Researcher: The target is the Enterocin A Immunity protein from Ligilactobacillus: MSDKQELVLALERFDKACQNDYVNDTVNKTAVSLKKNENAAQEAKWAYQRLNQTMLAEHLKLDDEAKTALATIKKIAESDGALGGLNTFNATNVW

The starting binder is an antibody Fv, numbered sequentially along each chain: VH: EVQLVQSGAEVKKPGESLKISCKGSGYTDPGTSIGWVRQMPGKGLEWMGIIRLEYSLIRYSPSFQGQVTISADKSITTAYLQWSSLKASDTAMYYCARYNLLSDDDDGLLWGQGTLVTVSS VL: DIVMTQTPLSSPVTLGQPASISCRSSQSSLYDDADAVLSWLQQRPGQPPRLLIYEASNRASGVPDRFSGSGAGTDFTLKISRVEAEDVGVYYCMQSLLSPWTFGGGTKVEIK

Folding the sequences together gives this model.
């Protein structure tokens, strides 16, 4: 399974768990961007940041499925470097 | 040679239930969705809803929410559209379409041949 | 919802002459990739829709080169350089970036 495929599946899993329109928008936009960008780690970084912003703005409560999916997205986002540089909000602390 | 094959035409009376099907390949590919589209006689295309197959994430058009049920069985590569109680206004052609989020060519959007549903007393 | 507005609603053309169909989306918030999700469909009389153009300008397999798509942002155009009898039908634009996916209202191309 490619990193692109893994990222899309993790995004869909998160979307299913959250059932939020702004999350769905992020999934669709990331999929479109992946058609033209082979760097799945970079796309995952952007998606992760958008999802964190959405979680804060929408006051989302994450169940275990959502937390697992988000962790996978973060893992892909960090896969291209030792230090990452990823701006992280801790999703488990949304409450 | 990927093909979507829909179930045959239906003639029904108001109040009857109906389940139509859309069978194809590629339903297990990551990022695959099946959408359903209504075309009323002499009218344009209307998106009814979509199912993203991996996690069975279903989203309906607001106009169709609560009016139909979308489902799929990946083990037999088949998606379904169902009514619990048909109305005469459900008379239309119904198409399924397969879309893959990761596809960047023409096989990323495929259409079934259509299923004509006629509801009359 | 993104509204896709097609013009004209009907395009009667003389055989061998060009036709041009416009599609405009109501939402300009689509990122730089708006053309990556814009499709044109052809529906011949009595047939299911057929993908004609994907990603605004790419012809699907088996589509003659007299069909071309162009545009970006909110304004897109489908052109038929020389209309043939087999081109009679209804043409739809479609966006698949934002849920729900939406179609234009259709443009009927017919020979006059």
């Amino acid at each position: 399974m490619s990193d692109k495929q893994e990222l899309v599946l993790a995004l869909e899993r998160f979307d299913k768990a959250c059932q939020n329109d702004y999350v769905n928008d992020t999934v669709n936009k990331t999929a479109v961007s992946l058609k033209k960008n082979e760097n799945a780690a970079q796309e995952a970084k952007w998606a992760y940041q958008r999802l964190n912003q959405t979680m804060l703005a929408e006051h989302l409560k994450l169940d275990d499925e959502a937390k697992t999916a988000l962790a996978t997205i973060k893992k892909i986002a960090e896969s291209d470097g030792a230090l990452g540089g990823l701006n992280t909000f801790n999703a488990t602390n949304v409450w | 040679e990927v093909q979507l094959v829909q179930s045959g035409a239906e003639v029904k009376k108001p109040g009857e239930s109906l389940k139509i099907s859309c069978k194809g390949s590629g339903y297990t590919d990551p990022g695959t969705s099946i959408g359903w589209v209504r075309q009323m006689p002499g009218k344009g295309l209307e998106w009814m809803g979509i199912i993203r197959l991996e996690y069975s994430l279903i989203r309906y058009s607001p106009s169709f929410q609560g009016q139909v049920t979308i489902s799929a069985d990946k083990s037999i590569t088949t998606a379904y559209l169902q009514w619990s109680s048909l109305k005469a206004s459900d008379t239309a052609m119904y198409y399924c379409a397969r879309y893959n989020l990761l596809s960047d060519d023409d096989d990323g959007l495929l259409w079934g041949q259509g299923t004509l549903v006629t509801v009359s007393s | 919802d993104i509204v896709m507005t097609q013009t004209p609603l009907s395009s009667p053309v003389t055989l061998g002459q060009p036709a041009s169909i416009s599609c405009r989306s109501s939402q300009s918030s689509l990122y730089d990739d708006a053309d990556a999700v814009l499709s044109w469909l052809q529906q011949r009389p009595g047939q299911p829709p057929r993908l004609l153009i994907y990603e605004a300008s790419n012809r699907a397999s088996g589509v003659p080169d007299r069909f071309s798509g162009s545009g970006a942002g909110t304004d897109f155009t489908l052109k038929i350089s020389r209309v043939e009898a087999e081109d009679v039908g209804v043409y739809y634009c479609m966006q698949s970036l934002l849920s729900p996916w939406t179609f234009g209202g259709g443009t009927k191309v017919e020979i006059k």

Where do they meet?

Modeller: The structures and binding effects here are all computed, not measured. The site is mostly helical. The heavy chain's CDR-H2 covers target Leu9, Glu12, Arg13, Asp15 and Lys16, while CDR-H3 reaches target Val8, Ala31 and Lys35. The light chain gathers around target Val32 and Lys36.

Researcher: True or false: heavy Y55K+S103D is predicted to cost some binding.

Modeller: True, a great deal. Heavy Tyr55 in CDR-H2 lies against target Glu12, Arg13 and Lys16, and heavy Ser103 in CDR-H3 grazes target Lys35. Lysine may be unwelcome beside two basic residues, but the variant has no reliable placement and the edits cannot be separated.

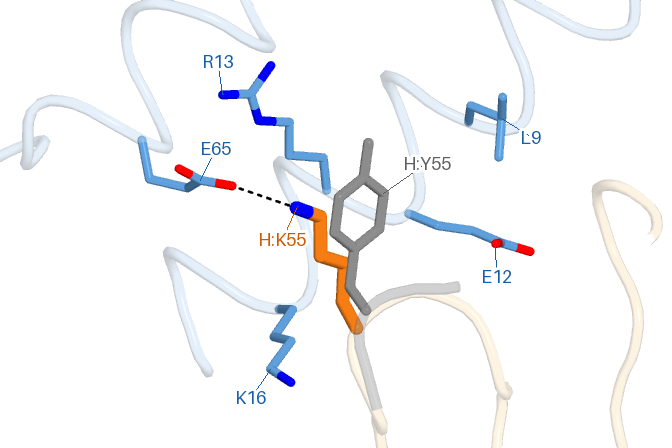
Heavy Y55K, with the old side chain gray, the new one orange, and target residues including Glu12, Arg13 and Lys16 blue. Each close-up shows one of several predicted models, with close polar atoms joined by dashes; a bond that most other predictions lack is treated as absent in the text.

Researcher: Does heavy L57I strengthen binding?

Modeller: No, predicted binding gets weaker. Heavy Leu57 in CDR-H2 rests on target Asp15 and Lys16. Isoleucine branches closer to the backbone and may fit less well, though its contacts are too uncertain to tell.

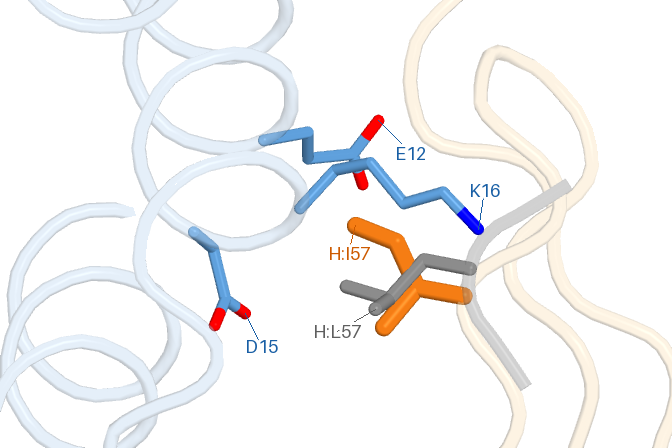
Heavy L57I beside target Glu12, Asp15 and Lys16.

Researcher: What is the expected affinity change for heavy G31L+G108S?

Modeller: An increase, so this becomes the working design. Heavy Gly31 in CDR-H1 only brushes the target, whereas leucine settles against target Gln5, Val8 and Leu9, although heavy Pro30 loses target Gln5. Heavy position 108 in CDR-H3 makes no lasting contact either way. Added hydrophobic packing is a plausible cause, but neither edit appears alone.

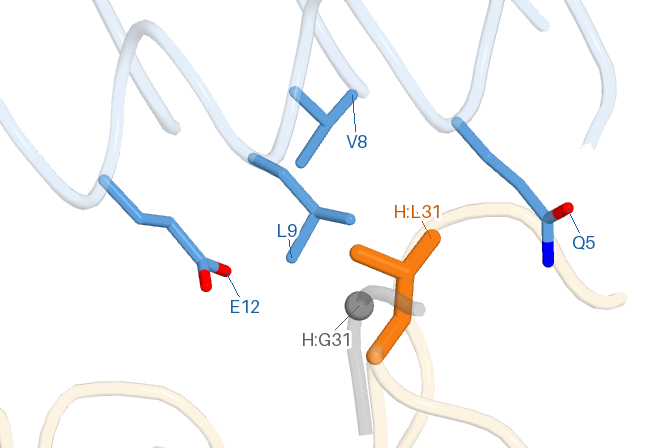
Heavy G31L with target Gln5, Val8, Leu9 and Glu12.

Researcher: True or false: heavy R52S strengthens binding.

Modeller: True, modelled binding improves, and the edit is kept. Heavy Arg52 in CDR-H2 forms a salt bridge with target Glu12 and a hydrogen bond to target Asn28. Serine gives up both and hardly reaches Glu12, which heavy Leu57 now contacts. Perhaps the bulky arginine costs more in crowding than its bonds repay.

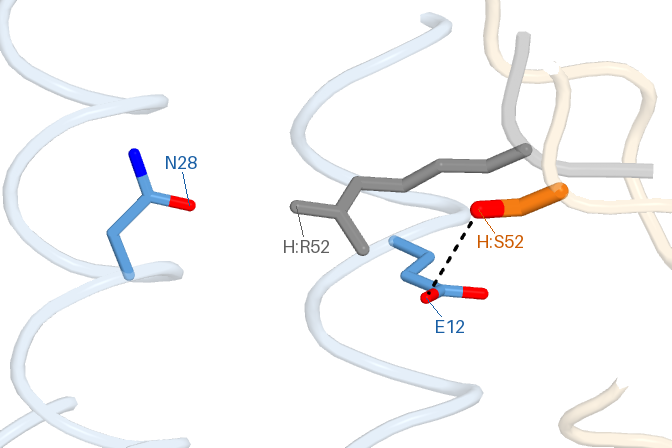
Heavy R52S with target Glu12 and Asn28.

Researcher: Is binding diminished in the heavy Y55E design?

Modeller: Yes, it is predicted to be. In the working design, heavy Tyr55 leans on target Leu9 and Arg13. Glutamate gains a salt bridge to Arg13, but trades Leu9 for target Glu12. Heavy Pro30 also loses target Leu9, and heavy Ser56 its backbone hydrogen bond to target Lys16. Lost packing and a neighbouring acid may outweigh the new bridge.

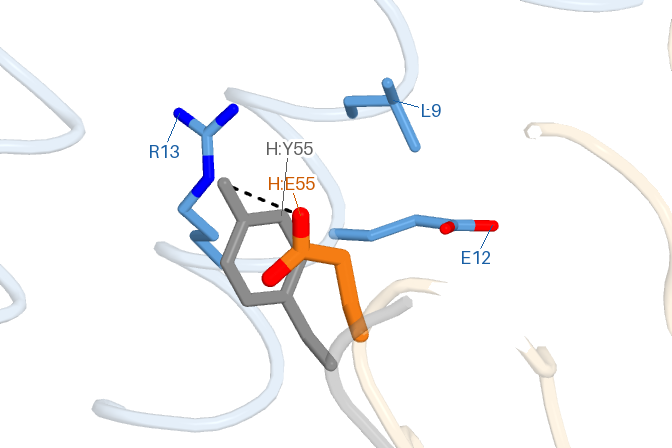
Heavy Y55E among target Leu9, Glu12 and Arg13.

Researcher: How does heavy Y55D compare with the working design in affinity?

Modeller: It is predicted to fall far short. No dependable arrangement shows what replaces the tyrosine's contacts with target Leu9 and Arg13. As with glutamate, an acid near target Glu12 may be unfavourable.

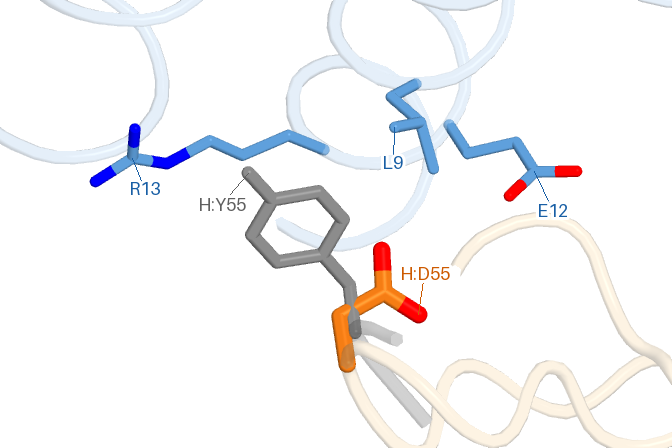
Heavy Y55D laid onto the earlier design's pose, with target Leu9, Glu12 and Arg13.

Researcher: True or false: heavy Y55T+S108F would cost some binding.

Modeller: False; predicted binding rises greatly, and both edits join the working design. Heavy Thr55 keeps the contacts with target Leu9 and Arg13 and a backbone hydrogen bond to target Lys16, while adding packing and a hydrogen bond with target Glu12. A small, neutral hydroxyl group seems suited to these mixed charges. Heavy Phe108 only skims target Lys35, but heavy Leu101 and Leu102 now press against that lysine, and Leu101 also gains target Val32. Heavy Pro30, Ser56 and Leu102 give up some earlier contacts. Either edit, or both, could supply the gain.

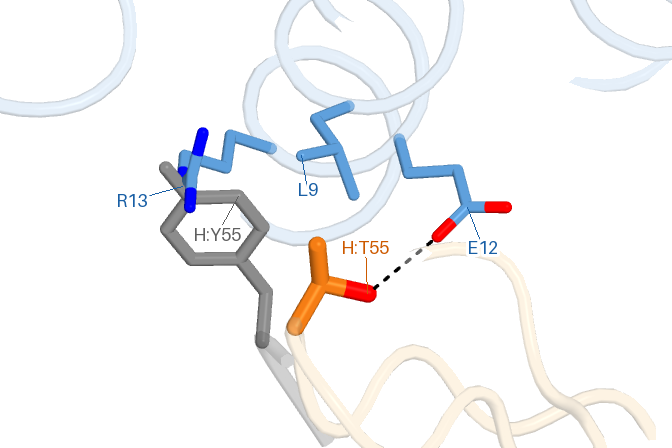
Heavy Y55T with target Leu9, Glu12 and Arg13.

Researcher: Does light D32W+L98S strengthen binding?

Modeller: No, computed binding stays about the same, so neither edit is kept. In CDR-L1, light Trp32 exchanges the aspartate's backbone hydrogen bond to target Lys36 for packing against target Lys29. In CDR-L3, light Ser98 loses the leucine's contact with Lys29 and just grazes target Asn28. Heavy Arg59 loses its bridge to target Asp21. The gains and losses may cancel.

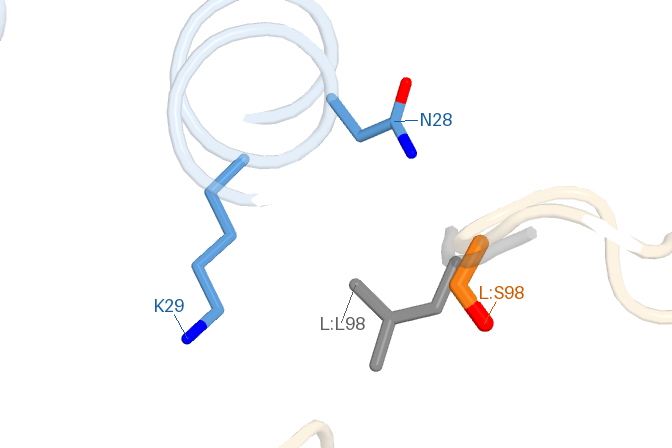
Light L98S with target Asn28 and Lys29.

Researcher: What affinity change is expected for heavy S52G+T55Y?

Modeller: A large decrease. In the working design, heavy Ser52 and Thr55 both hydrogen-bond to target Glu12. Glycine makes no stable contact, and tyrosine keeps the packing without the bonds to target Glu12 or Lys16. This suggests the polar contacts matter, without showing which edit costs more.

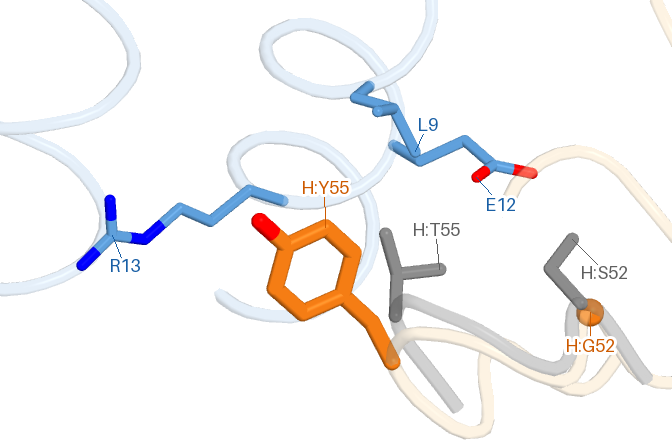
Heavy S52G+T55Y with target Leu9, Glu12 and Arg13.

Researcher: True or false: light L97Y strengthens binding.

Modeller: False; predicted binding weakens. Light Leu97 in CDR-L3 sits against target Val32, whereas tyrosine lies on target Lys29. Light Asp33 also leaves Val32, and heavy Arg59 loses its bridge to target Asp21. The ring may be too large for the fit around that valine.

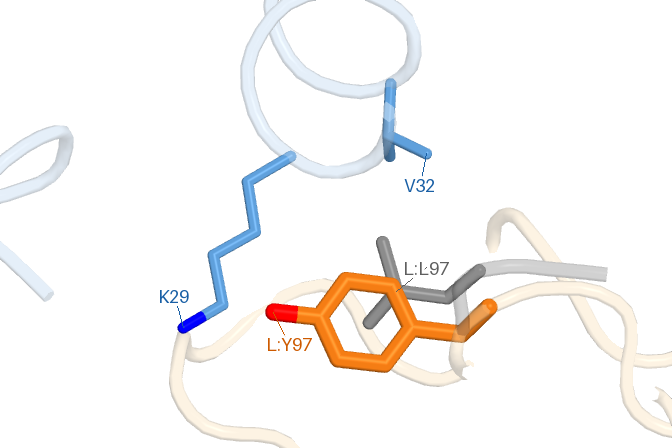
Light L97Y near target Lys29 and Val32.

Researcher: Is binding diminished with heavy D29P?

Modeller: Yes, modelled binding drops. Heavy Asp29 in CDR-H1 has only a glancing contact with target Gln5, and proline has no steady one. Heavy Thr55 also loses target Leu9, and light Asp33 loses target Val32. The direct contact explains little; proline's rigid backbone may reshape the loop.

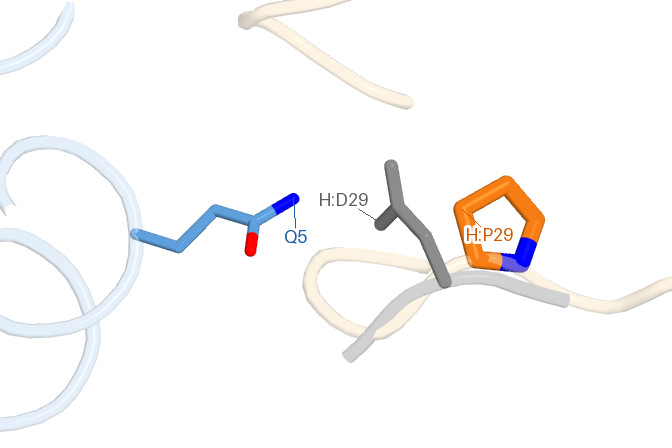
Heavy D29P with target Gln5.

Researcher: I would like to know how heavy D29T+R59N compares with the working design.

Modeller: Its predicted affinity is far lower. Heavy Arg59 in CDR-H2 forms salt bridges with target Asp15 and Asp21 and lies along target Asn24. Short, neutral asparagine cannot make those bridges. That is a likely cost, but the variant's position is uncertain, and replacing heavy Asp29 may contribute.

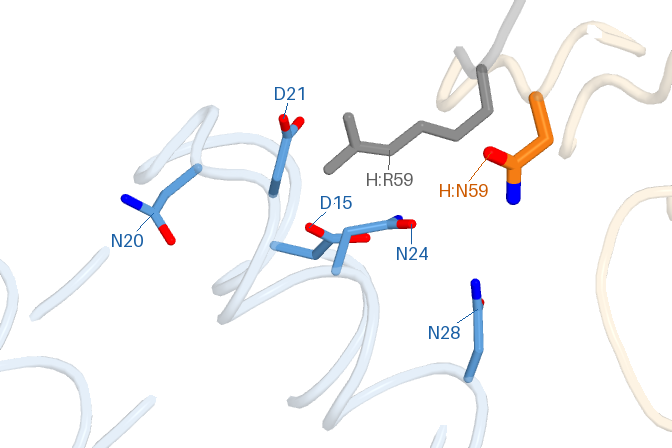
Heavy R59N with target residues including Asp15, Asp21 and Asn24.

Researcher: True or false: heavy L101D would cost some binding.

Modeller: True, the predicted loss is large. Heavy Leu101 in CDR-H3 covers target Ala31, Val32 and Lys35, with a backbone hydrogen bond to the lysine. Aspartate touches target Val8 and Ala31 and comes close to target Glu12. It probably suffers from both lost hydrophobic packing and charge repulsion.

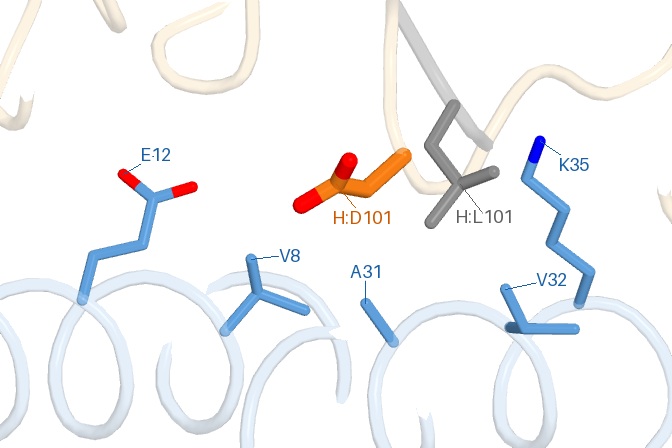
Heavy L101D with target Val8, Glu12, Ala31, Val32 and Lys35.

Researcher: Does heavy E54F strengthen binding?

Modeller: No, computed binding gets much weaker. Heavy Glu54 in CDR-H2 touches target Leu9 and forms a salt bridge with target Arg13. Phenylalanine holds neither, and heavy Thr55 loses both as well. The bridge from light Asp35 to target Lys36 also goes. The glutamate appears to anchor its loop.

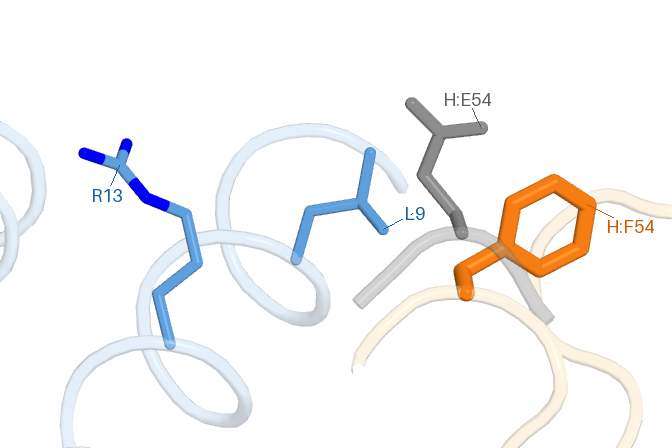
Heavy E54F with target Leu9 and Arg13.

Researcher: What is the expected affinity change for heavy L57D+L101T?

Modeller: A steep decrease. Heavy Asp57 keeps the leucine's neighbours, target Glu12, Asp15 and Lys16, but puts negative charge beside Asp15. Heavy Thr101 meets target Val8 and Ala31, losing Val32 and Lys35, and the binder shifts on the target. Repulsion and reduced packing could each contribute.

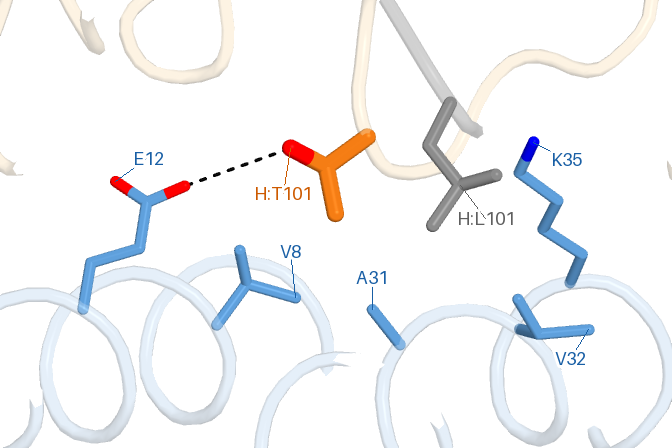
Heavy L101T with target Val8, Glu12, Ala31, Val32 and Lys35.

Researcher: True or false: heavy E54Y + light D35E strengthens binding.

Modeller: False; predicted binding is far weaker. Heavy Tyr54 keeps target Leu9 but lacks the bridge to target Arg13. In CDR-L1, light Glu35 loses the aspartate's bridge to target Lys36 despite having the same charge, so length may matter. Heavy Thr55 and Leu101 also lose packing. Neither edit can be blamed alone.

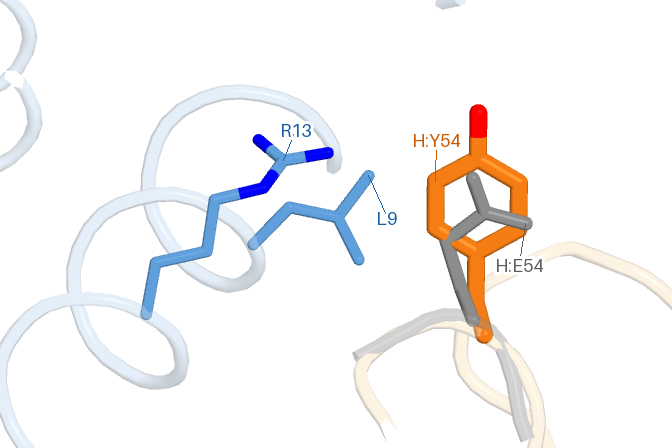
Heavy E54Y with target Leu9 and Arg13.

Researcher: Which design ranks best overall?

Modeller: The one carrying heavy G31L+R52S+Y55T+G108F, predicted to bind far better than the start: VH: EVQLVQSGAEVKKPGESLKISCKGSGYTDPLTSIGWVRQMPGKGLEWMGIISLETSLIRYSPSFQGQVTISADKSITTAYLQWSSLKASDTAMYYCARYNLLSDDDDFLLWGQGTLVTVSS VL: DIVMTQTPLSSPVTLGQPASISCRSSQSSLYDDADAVLSWLQQRPGQPPRLLIYEASNRASGVPDRFSGSGAGTDFTLKISRVEAEDVGVYYCMQSLLSPWTFGGGTKVEIK

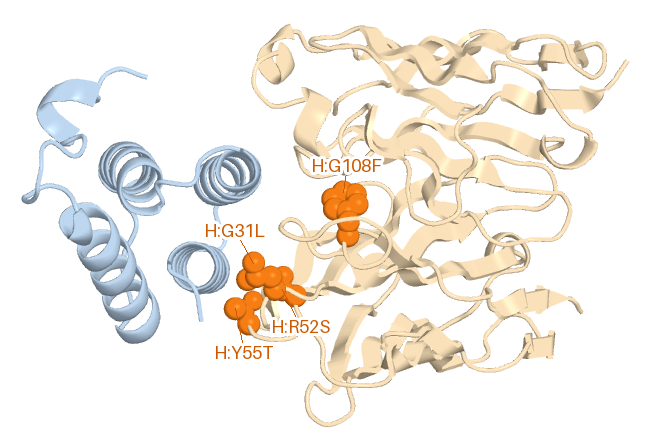
The whole final complex, with the target pale blue, the binder pale orange and side chains that differ from the start as orange spheres.

Researcher: What does this target want from a binder?

Modeller: The predictions favour small hydroxyl side chains at heavy 52 and 55, hydrogen-bonding to target Glu12. They favour leucines for packing: heavy 31 on target Val8 and Leu9, heavy 57 along target Glu12, Asp15 and Lys16, and heavy 101 and light 97 around target Val32. Complementary charges surround these, with heavy Glu54 facing target Arg13, heavy Arg59 facing target Asp15 and Asp21, and light Asp35 facing target Lys36. Support for heavy Leu31, Thr55, Arg59 and Phe108 and light Asp35 comes only from paired edits.

The predictions disfavour acids at heavy 55 and 101, and probably 57, all near the target's own acids. They also argue against aromatic rings at heavy 54 or light 97, isoleucine at heavy 57 and proline at heavy 29. A salt bridge alone is no reason to choose a residue: heavy Arg52 and Glu55 each make one, yet rank below neutral alternatives.